The target is an archaeal Endonuclease V: MALKEKLGKLEFIQKGLKKDLVLEDDFSQIRMVGGADVSYAGGLAYSAVVVLDYGDMQLIGEETSKSKITFPYVPSFLSFREAPPITKSVSRLKRKPNVLLVDGHGIAHPRGIGLASHVGVLLDIPTIGVAKNILVGDHTAPEVVGEVSEIIYNKRQVGFAVKTRKGSKPIFISPGHKVSLESSFLIVKNCLRGHRLPEPLRLAHTLSNQAKNC

The starting design is a 67-residue minibinder: DKMTDEEKKKKKEKIEFLEFLLDIVIELLEFVEKKFGDNPKKYSKYSKPLHKVFIYLLIELGDVAMQ

Co-folded model of the target and the binder:
């Protein structure tokens, strides 16, 4: 029986993982930051993870993986599609980052356990979600580069909408696992270098796209 | 690269077995929640290994499905 036919059981899994979620800072001094992304071609998922120096954003390491897509895109169930290939790529890293940025949401999710949180709890690593589109909650649109708005869902702040580049949509930041709300913003801000996305995710996206062309 | 009929049958059987194992892990997680859901330490002790098994079964499923 295909997994997509069991969404209620998948929600049960999400709720179980959420019980292990930690939203307080639990990481060593950040020397290395990672970024993980997944690209798709021909029914295959190409995951990439990069590790950068936190101070100067220089590339330290990278890994990719390739696997068949076994789960369709279903809103708020992205983890069952993308956590497996991300886990595979992260498992190949020779040096682990102190914090991993994931292209997707953290707690800014209907059940508070988006892709970044899911990966973080499974791997027991600090994670932050940085998404290109809102999933839940309300915010005022940031318009000026550097402008920050709070994302409010169910009367609680779950993240930040940040305008990072003129002419681009904002990014949406939320803590994943072992990172506080405030630290999730400050860490991502340190990784911005004039592009829409923070450098670890920009480079992970480039690498995942390169992998699908080989 | 063409697979023989025998190779296709083995691949299908492996996929079905992995899907069966995923169902078993879900049932075990349901049992763990039913028995230990109100005890955070015991819940975490038994559920964490099962969540790891679940993700690695999903990884294997993607690897086997890839030609």
């Amino acid at each position: 029986m295909a997994l997509k036919e069991k969404l209620g059981k998948l929600e049960f899994i999400q709720k179980g993982l959420k019980k292990d979620l930690v939203l307080e800072d639990d990481f060593s001094q950040i020397r290395m930051v990672g970024g993980a992304d997944v690209s798709y071609a021909g029914g295959l998922a190409y995951s990439a993870v990069v590790v950068l120096d936190y101070g100067d954003m220089q590339l330290i390491g990278e890994e990719t993986s390739k696997s068949k897509i076994t789960f369709p895109y279903v809103p708020s169930f992205l983890s069952f599609r993308e956590a497996p290939p991300i886990t595979k790529s992260v498992s190949r890293l020779k040096r682990k980052p102190n914090v991993l940025l994931v292209d997707g949401h953290g707690i800014a999710h209907p059940r508070g356990i988006g892709l970044a949180s899911h990966v973080g709890v499974l791997l027991d690593i600090p994670t932050i979600g940085v998404a290109k589109n809102i999933l839940v909650g309300d915010h005022t649109a940031p318009e000026v580069v550097g402008e920050v708005s709070e994302i409010i869902y169910n009367k609680r702040q779950v993240g930040f909408a940040v305008k990072t580049r003129k002419g681009s949509k904002p990014i949406f930041i939320s803590p994943g696992h072992k990172v506080s709300l405030e630290s999730s913003f400050l860490i991502v801000k340190n990784c911005l270098r004039g592009h829409r996305l923070p450098e670890p995710l920009r480079l992970a996206h480039t690498l995942s796209n390169q992998a699908k062309n080989c | 690269d063409k697979m023989t009929d025998e190779e296709k049958k083995k691949k299908k059987e492996k996929i079905e077995f992995l899907e069966f194992l995923l169902d078993i892990v879900i049932e075990l997680l349901e049992f763990v929640e039913k028995k230990f859901g109100d005890n955070p330490k015991k819940y975490s002790k038994y559920s964490k290994p099962l969540h790891k098994v679940f993700i690695y079964l999903l990884i294997e499923l993607g690897d086997v499905a890839m030609q």

The site spans a helical stretch of the target from K9 to D20, with L3 and K6 just before it, and further helical residues including F80, P84, T87, K88 and L122. Beside these lie strand residues L44 and K66 to K68, and T70 in a loop. The binder's helix 1 meets target K6, K9, F12 and K19, while helix 2 runs across the site from target D20 to the strands.

All structures and binding effects here come from computation, and none is an experimental result. Each candidate makes one substitution in the template, the best design so far, and is compared with it.

What does D63T, late in helix 2, do?

Prediction: A loss. Binder D63 forms a salt bridge with target K88, whereas the neutral threonine hardly reaches that lysine. The missing charge pair is the likely cost, and the template keeps D63.

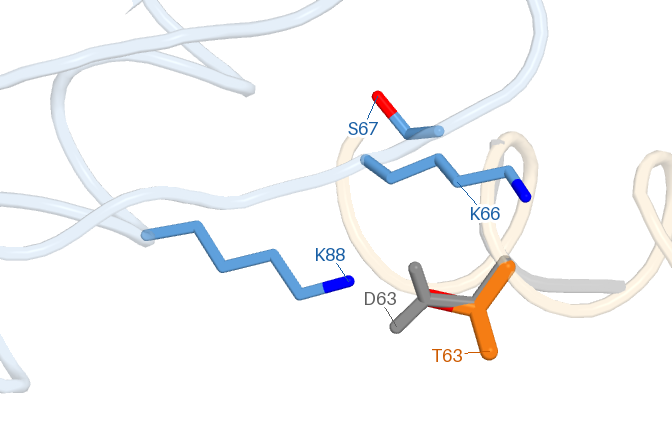
D63T is shown with target K66, S67 and K88, with the old side chain in gray, the new one in orange and target residues in blue. In every panel, a dashed line is a polar contact in that particular model; the description keeps to bonds found in a majority of the models.

How does S44D in helix 2 fare?

Prediction: Affinity falls sharply in the model, and the complex cannot be placed with confidence. Binder S44 hydrogen-bonds to target D20. An aspartate would probably set one negative charge against another, so the serine stays.

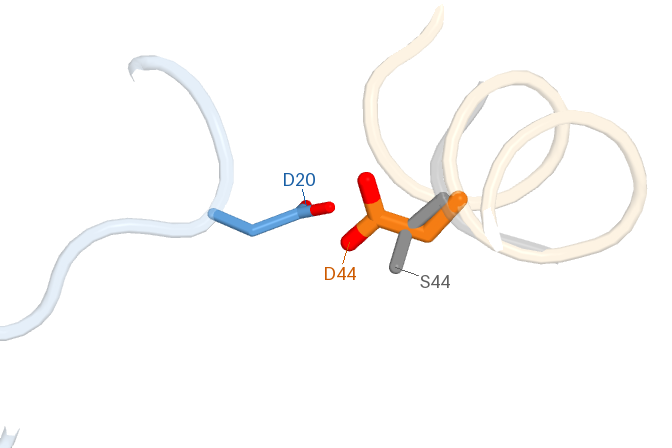
S44D is shown with target D20.

What about Y43L, one position earlier?

Prediction: A large loss, with no reliable binding arrangement. Binder Y43 lies against target G16 and K19. Glycine leaves an exposed patch of helix that a broad ring can cover, and leucine may be too short to do so.

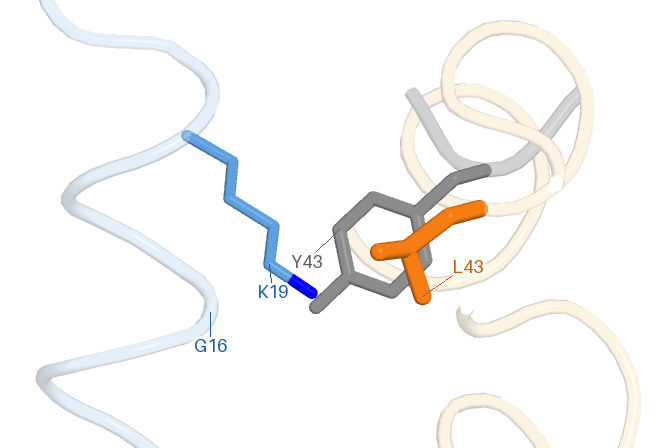
Y43L is shown with target G16 and K19.

What happens with E30A in helix 1?

Prediction: The candidate is far inferior by the score, and its position on the target is uncertain. Binder E30 pairs with the charge of target K9 and rests against F12. Alanine has no charge and little reach, so it presumably gives up both.

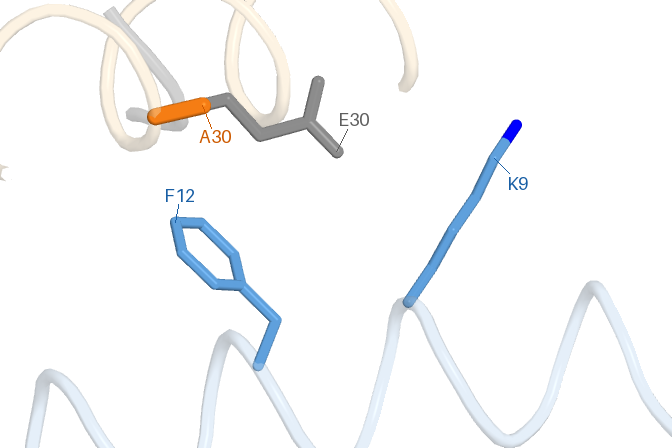
E30A is shown with target K9 and F12.

How does F54L, midway along helix 2, compare?

Prediction: Modelled affinity is much lower, again without a trustworthy structure. Binder F54 nestles among target L3, I13 and F80. Leucine is also hydrophobic, which suggests that this cluster needs the size or flat shape of the ring.

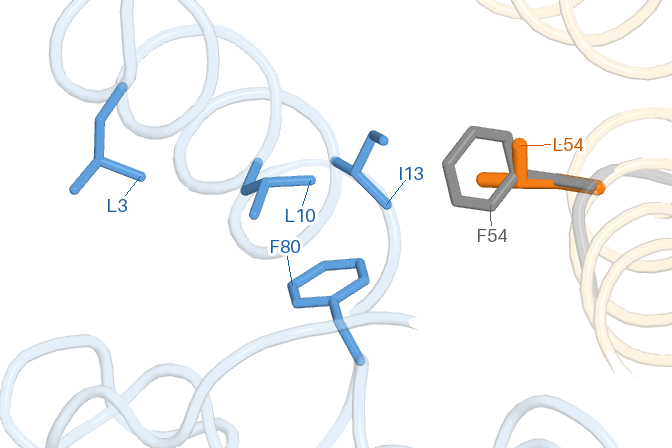
F54L is shown with target L3, L10, I13 and F80.

What follows from K52N in helix 2?

Prediction: Computed affinity falls. Both lysine and asparagine only graze target L122, so the contacts do not explain the result. Asparagine's weaker tendency to form helices may contribute.

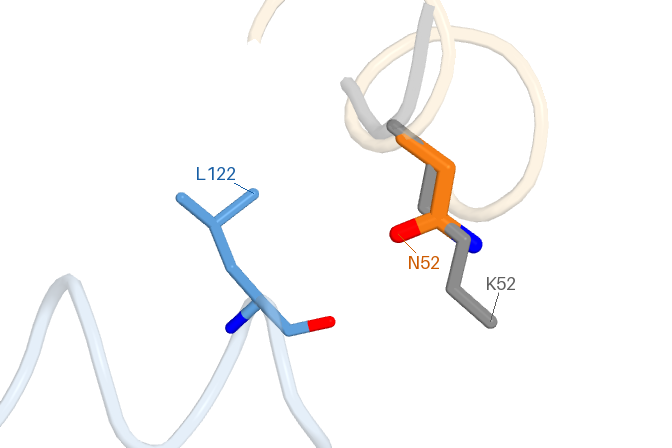
K52N is shown with target L122.

And L58K, further along that helix?

Prediction: This is a large loss, and the model finds no convincing way to seat the binder. Binder L58 sits against target P84, and lysine would probably push a charge into nonpolar surroundings with nothing to balance it.

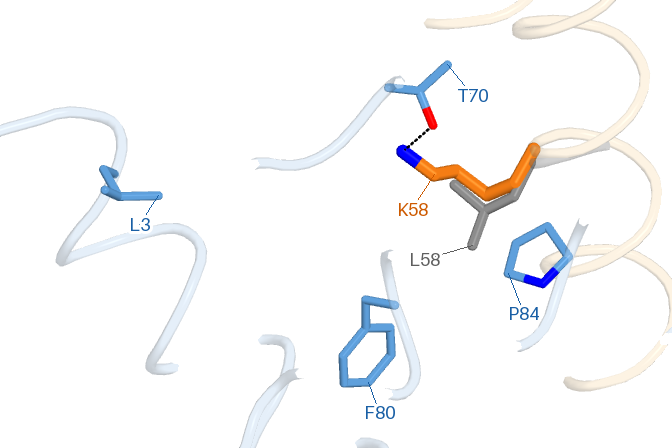
L58K is shown with target L3, T70, F80 and P84.

What does A65F do near the binder's C-terminus?

Prediction: It is inferior by the score. Binder A65 touches target K68. The phenylalanine keeps that contact and adds target T70, while binder M66 also comes against K68. However, the backbone hydrogen bond between binder G62 and target K68 disappears, and the extra packing apparently fails to repay it. The template is still the starting design.

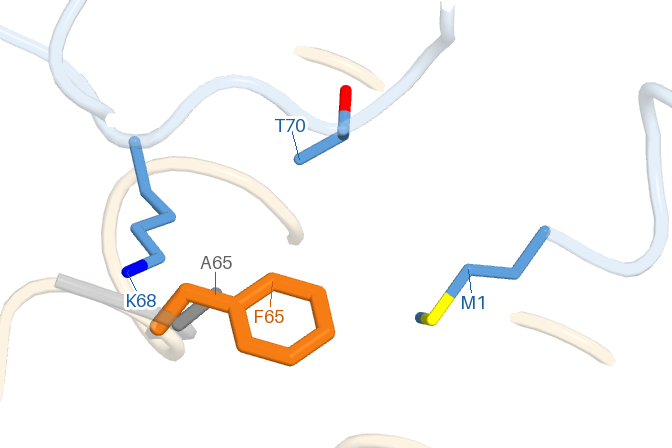
A65F is shown with target M1, K68 and T70.

How does I55L in helix 2 turn out?

Prediction: A gain. Binder I55 contacts target A83, P84 and L122, and leucine holds all of these while also reaching T87. Moving the branch one carbon away from the backbone seems to fit this mostly nonpolar patch better, and it generally suits a helix too. I55L enters the template.

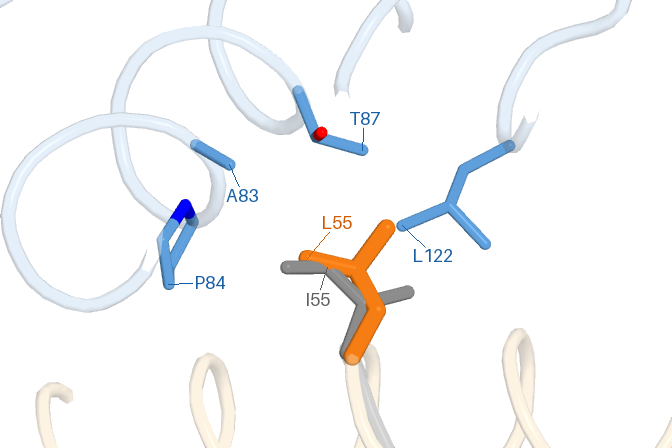
I55L is shown with target A83, P84, T87 and L122.

With L55 in place, what does E30M do?

Prediction: Expected affinity is lower. Methionine keeps the glutamate's contact with target F12 but cannot form its salt bridge with K9, the likely cost. Nearby, binder I26 picks up target I13, and binder H51 shifts from I13 to G16. The template retains E30.

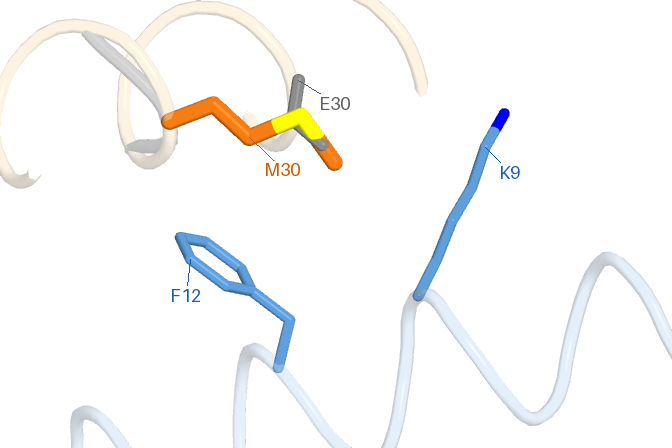
E30M is shown with target K9 and F12.

What comes of K48L in helix 2?

Prediction: Modelled affinity rises. Binder K48 lies against target D20 without forming a salt bridge, and leucine touches the same residue. The contacts offer no clear explanation, though a less flexible, nonpolar side chain may settle there more easily. The template now carries K48L/I55L.

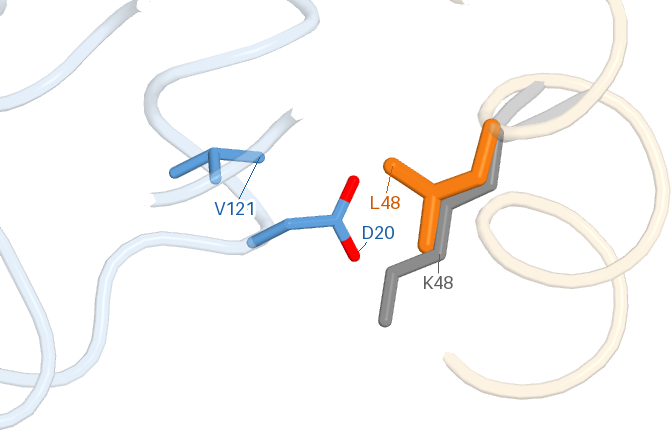
K48L is shown with target D20 and V121.

How does E30M behave on this new template?

Prediction: There is no appreciable change. Methionine again keeps target F12 and gives up the K9 salt bridge, and binder I26 again gains target I13. This time binder D23 also loses its salt bridge with target K6, so the contacts do not explain the milder outcome. The K9 pairing appears dispensable in this background, but E30 stays.

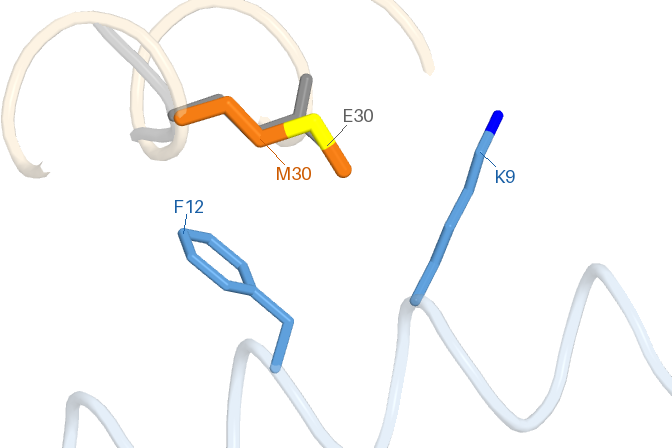
E30M, made on the K48L/I55L template, is shown with target K9 and F12.

What is the effect of H51Q in helix 2?

Prediction: Computed affinity holds about level. Binder H51 rests on target I13 and L17. Glutamine keeps L17 and trades the I13 packing for a hydrogen bond to that residue's backbone, while binder L22 gains contact with target L3. The exchange looks even, and H51 remains.

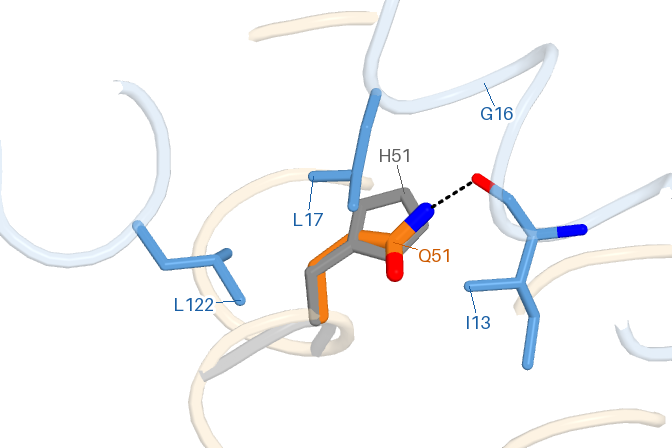
H51Q is shown with target I13, G16, L17 and L122.

What about A65K?

Prediction: Neither a gain nor a loss. Lysine touches target K68 as alanine does, and binder Y56 picks up target T87. Unlike phenylalanine, the flexible lysine leaves the backbone hydrogen bond of binder G62 intact, which may be why it is tolerated. The template keeps A65.

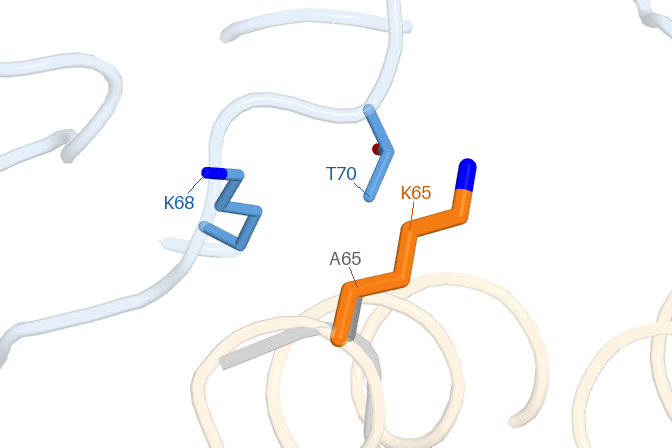
A65K is shown with target K68 and T70.

How does K52H compare?

Prediction: It is far inferior by the score. In this template, binder K52 leans on target L122. Histidine does too, and adds a hydrogen bond to the L122 backbone, so the contacts do not account for the loss. Like asparagine, it is shorter than lysine, usually uncharged and less suited to a helix, and any of these could matter.

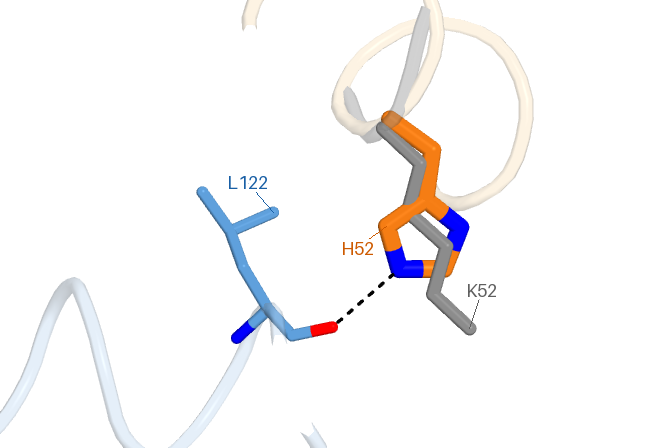
K52H is shown with target L122.

What does E33D do in helix 1?

Prediction: Expected affinity is essentially unchanged. Aspartate preserves both the contact with target F12 and the salt bridge with K19, so the shorter acid seems to reach far enough. E33 is retained.

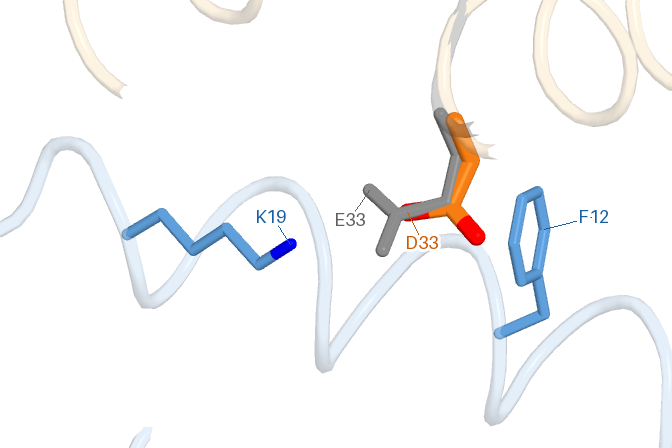
E33D is shown with target F12 and K19.

And D63E in helix 2?

Prediction: The candidate is about even with the template by the score. Glutamate keeps the salt bridge with target K88 and adds some packing against it. Together with D63T, this suggests that charge matters more here than length. D63 stays.

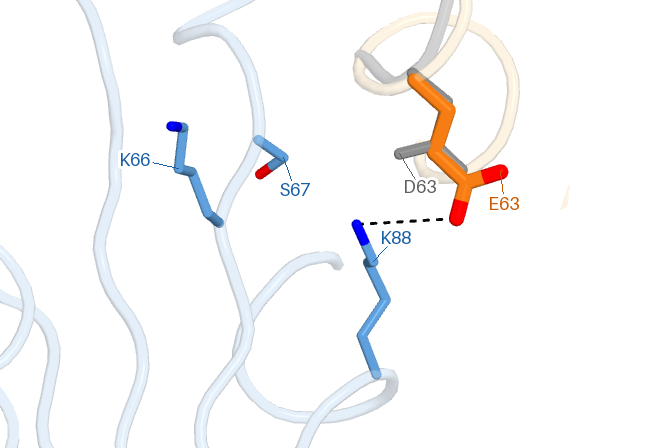
D63E is shown with target K66, S67 and K88.

The best design overall is K48L/I55L, a large predicted gain over the start, with a confidently modelled interface: DKMTDEEKKKKKEKIEFLEFLLDIVIELLEFVEKKFGDNPKKYSKYSLPLHKVFLYLLIELGDVAMQ

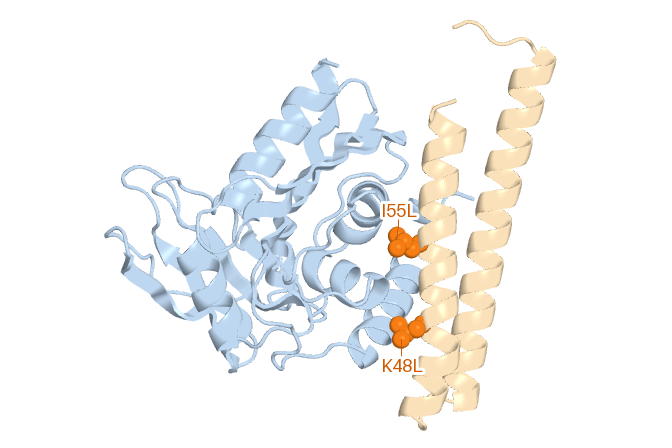
The final complex is shown with the target in pale blue, the binder in pale orange and the side chains that differ from the start as orange spheres.

For this target, the predictions favor a hydrophobic center on the binder's helix 2: an aromatic ring at 54 against target L3, I13 and F80, leucine at 55 over A83, P84, T87 and L122, and leucine at 58 on P84. Earlier in that helix, they favor binder Y43 against target K19, with S44 and L48 both meeting target D20.

Around this center, acids on the binder pair with the target's lysines. Either aspartate or glutamate serves at 33, facing K19, and at 63, facing K88. Glutamate at 30 is the safest choice for target K9 and F12, since methionine matches it in only one background. Binder position 51 accepts histidine or glutamine, and 65 accepts alanine or lysine.

The predictions argue against an acid at binder position 44, lysine at 58, threonine at 63, smaller side chains at 43 and 54, alanine at 30, and asparagine or histidine in place of K52. They also disfavor phenylalanine at 65, which adds packing but loses the backbone hydrogen bond to target K68.